Antibody design against the UPF0235 protein DDZ37_03685

The target is UPF0235 protein DDZ37_03685 from Spirochaetota: MKRSSSQCWVERGTAIVRDDLDAKLRYLGPALRQEKEGTVLAVTVLPHASQNVVAGFRNGRLLVKVSTAPEKGKANEAVLELVAEFLGIAPSALRLLRGQTSRNKFILLQRIG

The starting antibody Fv, numbered sequentially along each chain, is: VH: QVQLQQSGSEMARPGASVKLPCKASGDTNTNVDIHWVKQRHGHGPEWIGNILISTGSTNYAEKFKNKVTLTVDRSSRTVYMHLSRLTSEDSAVYYCTRENIVIGLVYWGQGTSLTVSS VL: DILMTQTPLSLPVSLGDQASISCRSSQNLLSRYGTNYLEWYLQRPGQSPKLLIYKASNRASGVPDRFSGSGSGTDFTLKISRVEAEDLGIYYCFQVKTLPLTFGGGTKLEIK

Predicted structure:
């Protein structure tokens, strides 16, 4: 795999891992936006779930079900953790850009190229 | 190749503040996390926090929230770690390191040795 | 915070020996998608840490195949099949599942 330069996080020794992430990002494509801050994943959070799960897409947004009790951003933490785990990246690599108090959330992904 | 340039040594007096630079250079993008790690002589490393260069967004370990502030100058691609109200317990080597979001902390600076003399 | 406990603290060896280092986390590091958020680092004397293993079992680029990582969940092991002089130093496990990110206390690999 050829490494892109200034706009790509890809390292030479990570070619196989990059391909897996690229496949996951293509799956997320309907919910991805390009914004001035970078690539943003649009999410709708559905409460009342028995478990935390990625549940497909609706209206160009990733559906995420959570069961986390409402308090002090625990729902936000659960959403970030679930998305990061789906992508196979550390949860610390994700930032909630908008929607801290809304079920319609926007998650900033590090620039991927 | 990615390189992280740190100052080699810094000295400060107790009660003062210091600003440790970490300059990213080489073929790197700016939408990446820079992490900071403290290592006192004879001890294991401690994760301090990180900063996303593109937005300046930060995370901190709780024990460092009242000691450390991370900032970024995007034009120079330099991250700064500000340490306040220094004590001898702040004497340590401070590493900056760049994350590959799938693999981990791949690129490391050489570390800055901070000495807080009493 | 997730506590990372390494054993032993010191591991004296002769060159050519097999070495085995244990890391235990206070919380499960395995995601529902099968990722273990556990990394291994080597710090040689006077140097920055160097990534050896990510996701519990994957070798980073340039790491010799005598290094292997195993385990899942809360119990992880790093093995070195034939210790060489360049392998001496302190080994750290590191969890990246939950903020704050935390290192283990270290295992010093040293000559008998």
């Amino acid at each position: 795999m050829k490494r892109s330069s200034s706009q790509c996080w890809v390292e030479r020794g990570t070619a196989i891992v990059r391909d897996d992430l690229d496949a996951k990002l293509r799956y997320l494509g309907p919910a991805l936006r390009q914004e001035k801050e970078g690539t943003v994943l649009a999410v709708t959070v559905l409460p009342h779930a028995s478990q935390n799960v990625v549940a497909g897409f609706r209206n160009g947004r990733l559906l995420v079900k959570v069961s986390t009790a409402p308090e002090k951003g625990k729902a936000n933490e659960a959403v970030l953790e679930l998305v990061a785990e789906f992508l196979g990246i550390a949860p610390s690599a994700l930032r909630l850009l908008r929607g801290q108090t809304s079920r319609n959330k926007f998650i900033l992904l590090q620039r991927i190229g | 190749q990615v390189q992280l340039q740190q100052s080699g040594s810094e000295m400060a007096r107790p009660g003062a503040s210091v600003k440790l630079p970490c300059k990213a250079s080489g073929d790197t993008n700016t939408n990446v996390d820079i992490h900071w790690v403290k290592q006192r002589h004879g001890h294991g490393p401690e994760w301090i926090g990180n900063i996303l260069i593109s937005t300046g967004s930060t995370n901190y370990a709780e024990k460092f929230k009242n000691k450390v502030t991370l900032t970024v100058d995007r034009s120079s691609r330099t991250v700064y770690m500000h340490l306040s109200r220094l004590t001898s317990e702040d004497s340590a080597v401070y590493y900056c390191t760049r994350e590959n979001i799938v693999i981990g902390l791949v690129y490391w600076g050489q570390g800055t040795s901070l000495t807080v003399s009493s | 915070d997730i506590l990372m406990t390494q054993t032993p603290l010191s591991l004296p060896v002769s060159l050519g020996d097999q070495a085995s280092i244990s890391c235990r986390s206070s919380q499960n590091l395995l995601s529902r998608y099968g990722t273990n958020y556990l990394e291994w680092y080597l710090q040689r004397p006077g140097q920055s840490p160097k990534l050896l293993i990510y996701k519990a079992s994957n070798r980073a680029s340039g790491v010799p195949d005598r290094f292997s990582g195993s385990g899942s969940g809360t119990d992880f092991t790093l093995k070195i099949s034939r210790v060489e002089a360049e392998d001496l130093g302190i080994y750290y496990c590191f969890q990246v599942k939950t903020l704050p990110l935390t290192f283990g206390g270290g295992t010093k690999l040293e000559i008998k």

All structures and effects here come from comparing computer predictions, and none is measured.

1. Q: VH Asp33 forms a salt bridge with target Arg95 and a hydrogen bond with target Gln110. What does the replacement Asp33 to Val do? A: It is predicted to be harmless, with no advantage, so the starting design remains the parent. Valine gives up the salt bridge, but rests against Gln110 and hydrogen-bonds to it through the backbone. VH Asn31 and Glu99 also gain hydrogen bonds to the target, which may offset the loss.

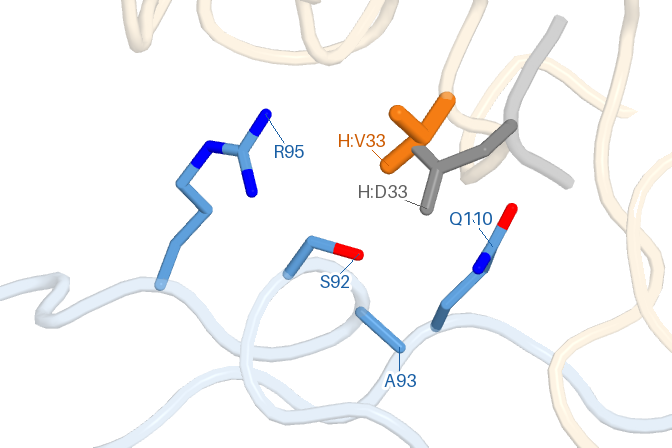
VH Asp33 to Val near Arg95 and Gln110, with the old side chain gray, the new one orange and target residues blue. Throughout, dashed lines are the polar contacts of just the one model drawn; only those that persist from model to model count as bonds in the text.

2. Q: VH Leu52, in CDR-H2, lies against target Arg95 and Gln110. How does Leu52 to Ile fare? A: The prediction is that it is very harmful, and the parent stays. The antibody can no longer be placed reliably, so there are no new contacts to read. Isoleucine is as large as leucine but branches closer to the backbone, so shape may be what matters here.

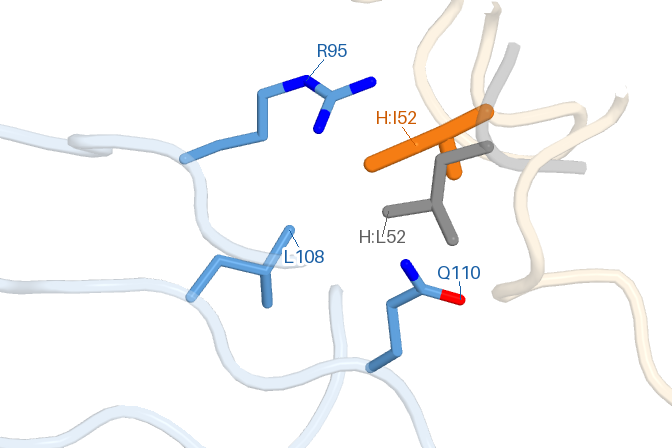
VH Leu52 to Ile, with target Arg95, Leu108 and Gln110.

3. Q: VH Asp33 bonds with target Arg95 and Gln110, while VL Ser31 touches target Glu85. What happens with VH Asp33 to Phe and VL Ser31 to Leu together? A: The pair is predicted to be harmless, though no better, and is not kept. The antibody shifts on the target. Phe33 meets Gln110 much as valine did, and Leu31 reaches target Glu81, Glu85 and Pro91, while VH Asn50, Leu52 and Ser57 lose contacts with Arg95. Gains and losses may cancel, but the two replacements cannot be judged separately.

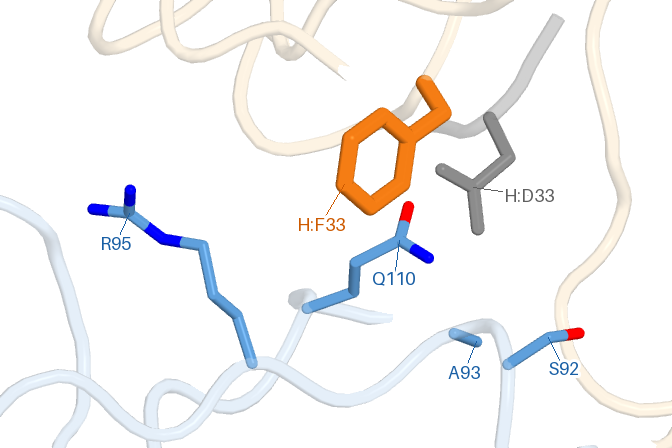
VH Asp33 to Phe, with target Ser92, Ala93, Arg95 and Gln110.

4. Q: VL Val96, in CDR-L3, sits against target Ala90. What comes of Val96 to Leu? A: This replacement is predicted to be helpful, and the variant becomes the parent. Leu96 touches the same alanine and finds no new partner. The longer nonpolar side chain probably fills the space beside that small residue more snugly.

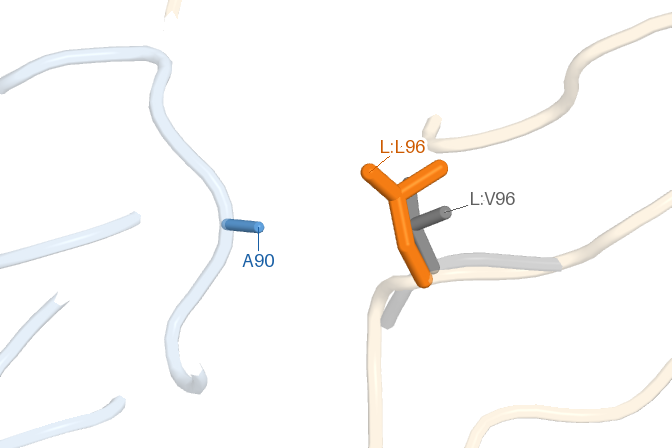
VL Val96 to Leu beside target Ala90.

5. Q: VL Ser31, in CDR-L1, touches the acidic target residue Glu85. What is the effect of Ser31 to Lys? A: It is predicted to be severely harmful and is dropped. No dependable binding arrangement emerges, even though lysine could in principle pair with glutamate. Bulk alone is a poor explanation, since leucine was accommodated in trial 3, albeit with another replacement and a shift. Lysine's reach, or its charge next to VL Arg32, may be at fault.

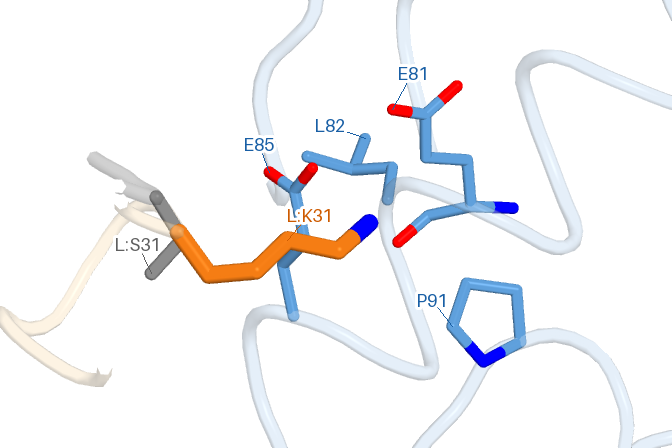
VL Ser31 to Lys, laid onto the parent's pose, near target Glu81, Leu82, Glu85 and Pro91.

6. Q: VH Ile51 only grazes target Arg95, whereas VL Arg32 hydrogen-bonds to the backbone of target Asn52 and lies against target Leu82. What follows from VH Ile51 to Thr with VL Arg32 to Pro? A: Together they are predicted to be very harmful, so the parent is unchanged. The position of the antibody becomes uncertain. Proline cannot make arginine's hydrogen bond and constrains the loop, while threonine could disturb packing within VH. Either or both may be responsible.

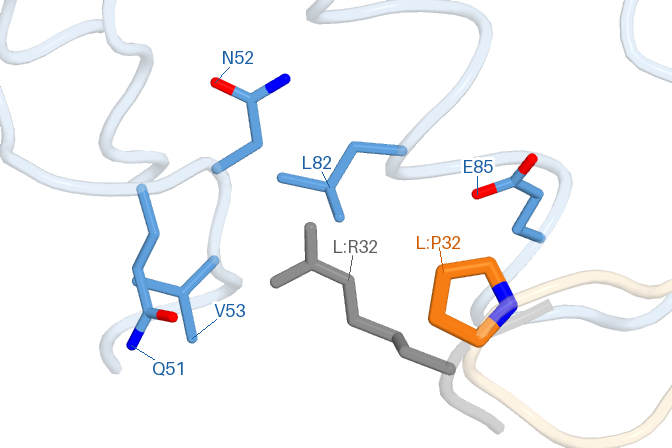
VL Arg32 to Pro, with target Gln51, Asn52, Leu82 and Glu85.

7. Q: VL Tyr37 hydrogen-bonds to the backbone of target Ala84 and Ile89, and presses against target Glu85, Ile89 and Ala90. What does Tyr37 to Phe do? A: The change is predicted to be harmless, but it brings no gain and is not adopted. Without the hydroxyl those hydrogen bonds disappear, and the ring lies against target Glu85, Gly88 and Ile89. VH Asn31 also loses a hydrogen bond, and VL Lys97 its salt bridge to target Glu81. The ring's packing appears to be enough.

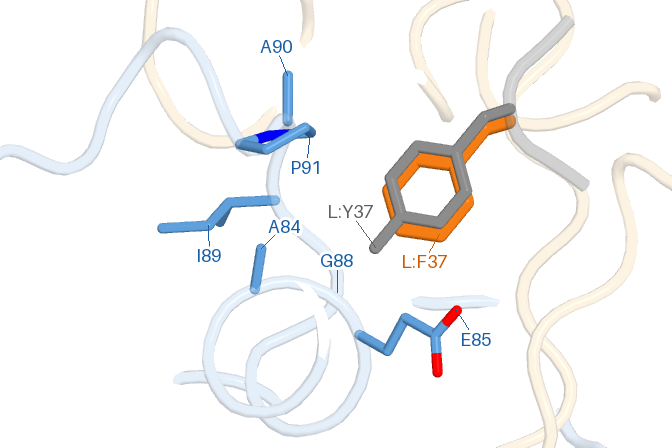
VL Tyr37 to Phe, with target Ala84, Glu85, Gly88, Ile89 and Ala90.

8. Q: VL Tyr37 makes those same contacts in the parent, and VL Pro100 has no lasting contact with the target. How does Tyr37 to Phe fare alongside Pro100 to Arg? A: The combination is predicted to be helpful, and both replacements enter the parent. Arg100 forms a salt bridge with target Glu77, on a helix, and Phe37 rests on target Gly88 and Ile89. VL Leu99 moves from target Ser92 to Glu77 and Pro91, while VL Lys97 loses its salt bridges to target Glu81 and Glu85. Since Phe37 alone made no difference, the arginine and its charge pairing probably supply the benefit, though arginine is never tested alone.

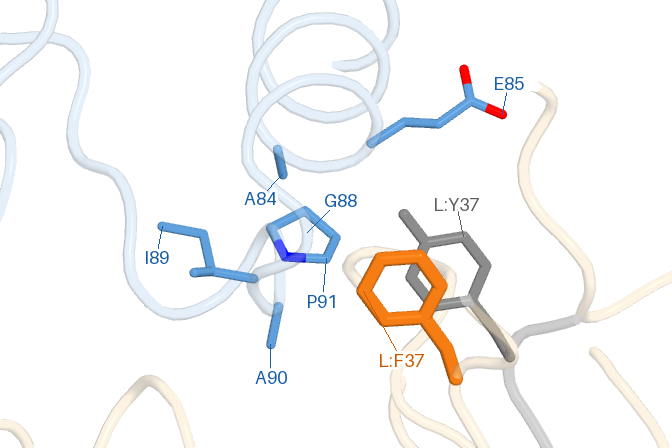
VL Tyr37 to Phe, with target Glu85, Gly88, Ile89 and Pro91.

9. Q: VH Ser57 lies against target Arg95 and hydrogen-bonds to it through both backbone and side chain. What about Ser57 to Glu? A: Glutamate is predicted to be harmful here, and serine stays. The backbone bond and the packing survive, but the side-chain hydrogen bond is lost and no salt bridge replaces it. Glutamate is probably too long to present its charge where the short serine meets the arginine.

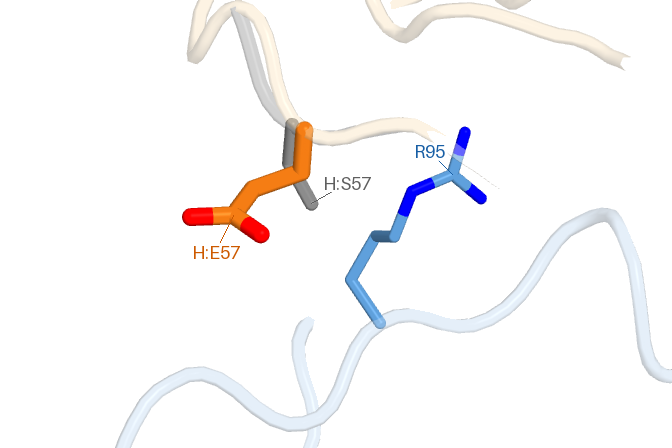
VH Ser57 to Glu beside target Arg95.

10. Q: VH Asn100, in CDR-H3, just brushes Gly113 at the target's C-terminus. What does Asn100 to Tyr bring? A: It is predicted to be harmless, leaving things about level, and the parent stands. The ring settles against target Ile112. A contact so near the end of the chain may be too exposed or mobile to add much.

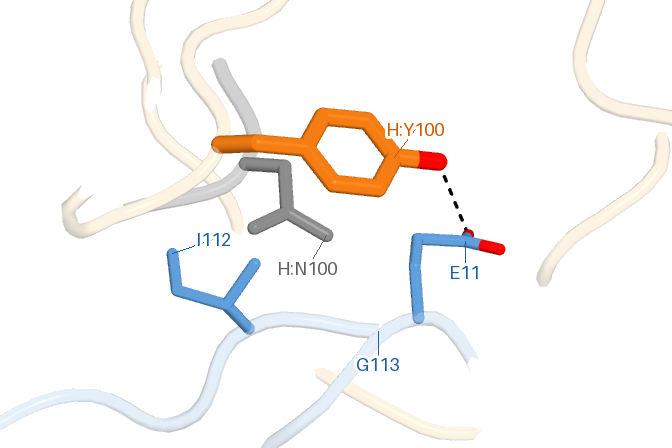
VH Asn100 to Tyr, with target Glu11, Ile112 and Gly113.

11. Q: VH Ile51 makes only glancing contact with target Arg95, and VL Gly34 has no regular partner on the target. What results from VH Ile51 to Tyr with VL Gly34 to Leu? A: The pair is predicted to be harmful and is discarded. Neither new side chain adds a contact, so the interface does not explain the result. Tyrosine might crowd VH, or the VL loop might need glycine's flexibility.

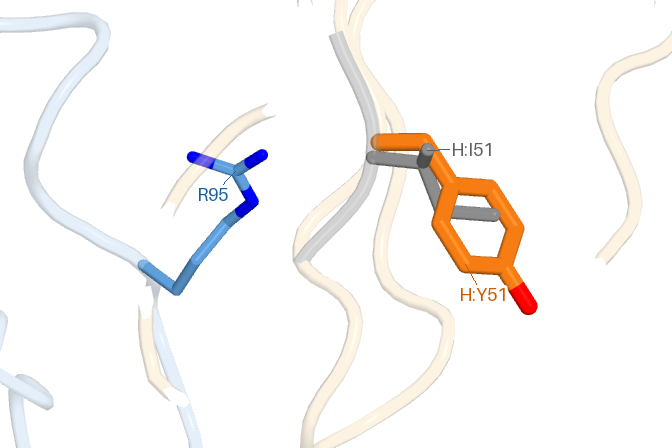
VH Ile51 to Tyr near target Arg95.

12. Q: VL Ser31 still touches target Glu85. What is the effect of Ser31 to Ala? A: A harmful effect is predicted, so serine is retained. Alanine keeps the contact, but neighboring VL Arg32 loses its salt bridge and backbone hydrogen bond to Glu85. New hydrogen bonds from VL Arg32 to target Gln51 and from VL Tyr33 to the backbone of target Val54 apparently do not compensate. Serine may help position the loop in this parent, although trial 3 suggests that other arrangements can do without it.

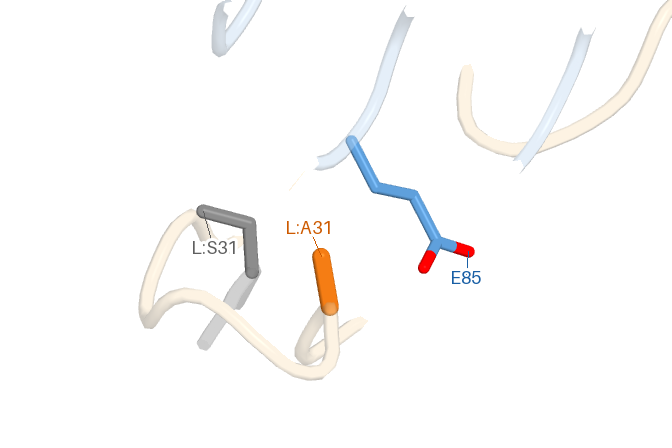
VL Ser31 to Ala beside target Glu85.

13. Q: VH Asp33 still bonds with target Arg95 and Gln110, but the parent now carries VL Phe37, Leu96 and Arg100. What does VH Asp33 to Val do in this setting? A: Here it is predicted to be helpful, and it joins the parent. Valine meets Gln110 as in trial 1. VH Asp27 gains a salt bridge to target Arg111, although VH Arg98 also comes near that like charge, and VH Glu99 hydrogen-bonds to target Ser92 in place of VH Asn50. Valine's own contacts do not explain the different outcome, which suggests that its value depends on the surrounding interface.

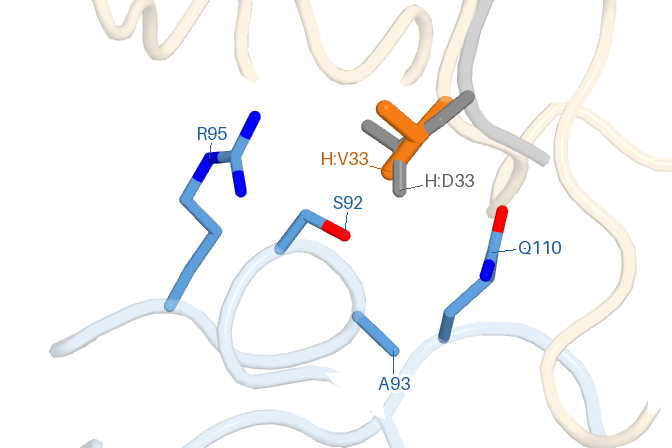
VH Asp33 to Val, with target Ser92, Ala93, Arg95 and Gln110.

14. Q: VH Asp27, in CDR-H1, forms a salt bridge with target Arg111. How does Asp27 to Leu turn out? A: The replacement is predicted to be harmless, with no improvement, and is not carried forward. Leucine makes no sustained contact with the target. The salt bridge therefore seems dispensable, perhaps because water competes for both charges, and it is unlikely to explain the gain in trial 13.

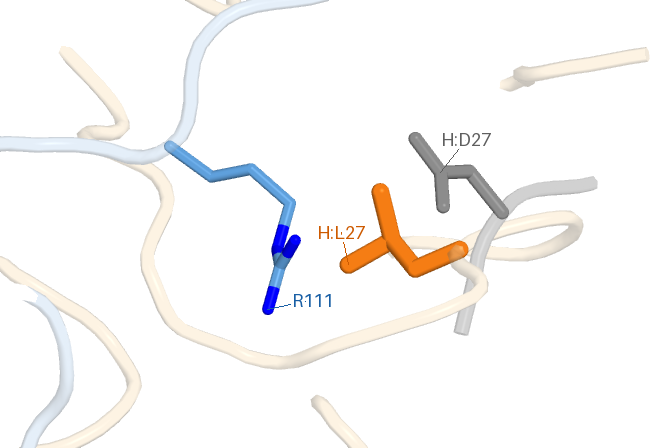
VH Asp27 to Leu near target Arg111.

The best design is the one from trial 13, with VH Asp33 to Val and VL Tyr37 to Phe, Val96 to Leu and Pro100 to Arg. It is predicted to be far better than the start, with a confidently modelled interface: VH: QVQLQQSGSEMARPGASVKLPCKASGDTNTNVVIHWVKQRHGHGPEWIGNILISTGSTNYAEKFKNKVTLTVDRSSRTVYMHLSRLTSEDSAVYYCTRENIVIGLVYWGQGTSLTVSS VL: DILMTQTPLSLPVSLGDQASISCRSSQNLLSRYGTNFLEWYLQRPGQSPKLLIYKASNRASGVPDRFSGSGSGTDFTLKISRVEAEDLGIYYCFQLKTLRLTFGGGTKLEIK

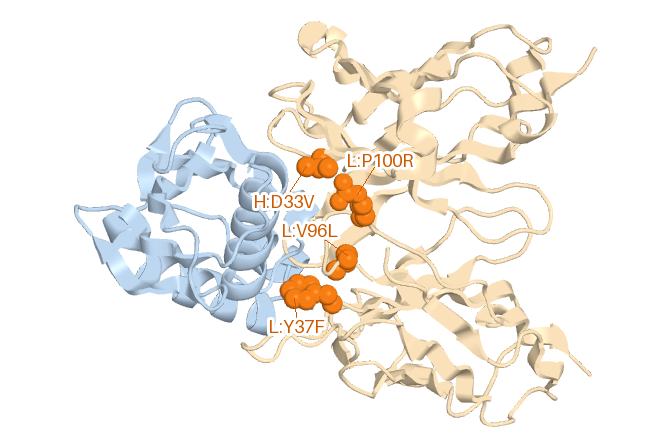
The final complex, with the target pale blue, the antibody pale orange and side chains that differ from the start as orange spheres.

What, then, does this target want from a binder? Along its stretch from Glu77 to Ala90, the predictions favor arginine at VL 100 to pair with Glu77, serine at VL 31 and arginine at VL 32 beside Glu85, an aromatic ring at VL 37 over Gly88 and Ile89, and leucine at VL 96 against Ala90. At target Arg95 they favor leucine at VH 52 and a short hydrogen-bonding serine at VH 57. At target Gln110 they favor nonpolar valine at VH 33, once the VL replacements are present.

The predictions argue against isoleucine at VH 52, glutamate at VH 57, and lysine or alanine at VL 31. They also advise caution with VH Ile51, VL Arg32 and VL Gly34, which are replaced only in pairs. An opposite charge nearby is not enough to justify a replacement, and contacts near the target's C-terminus from VH 27 or VH 100 appear to matter little.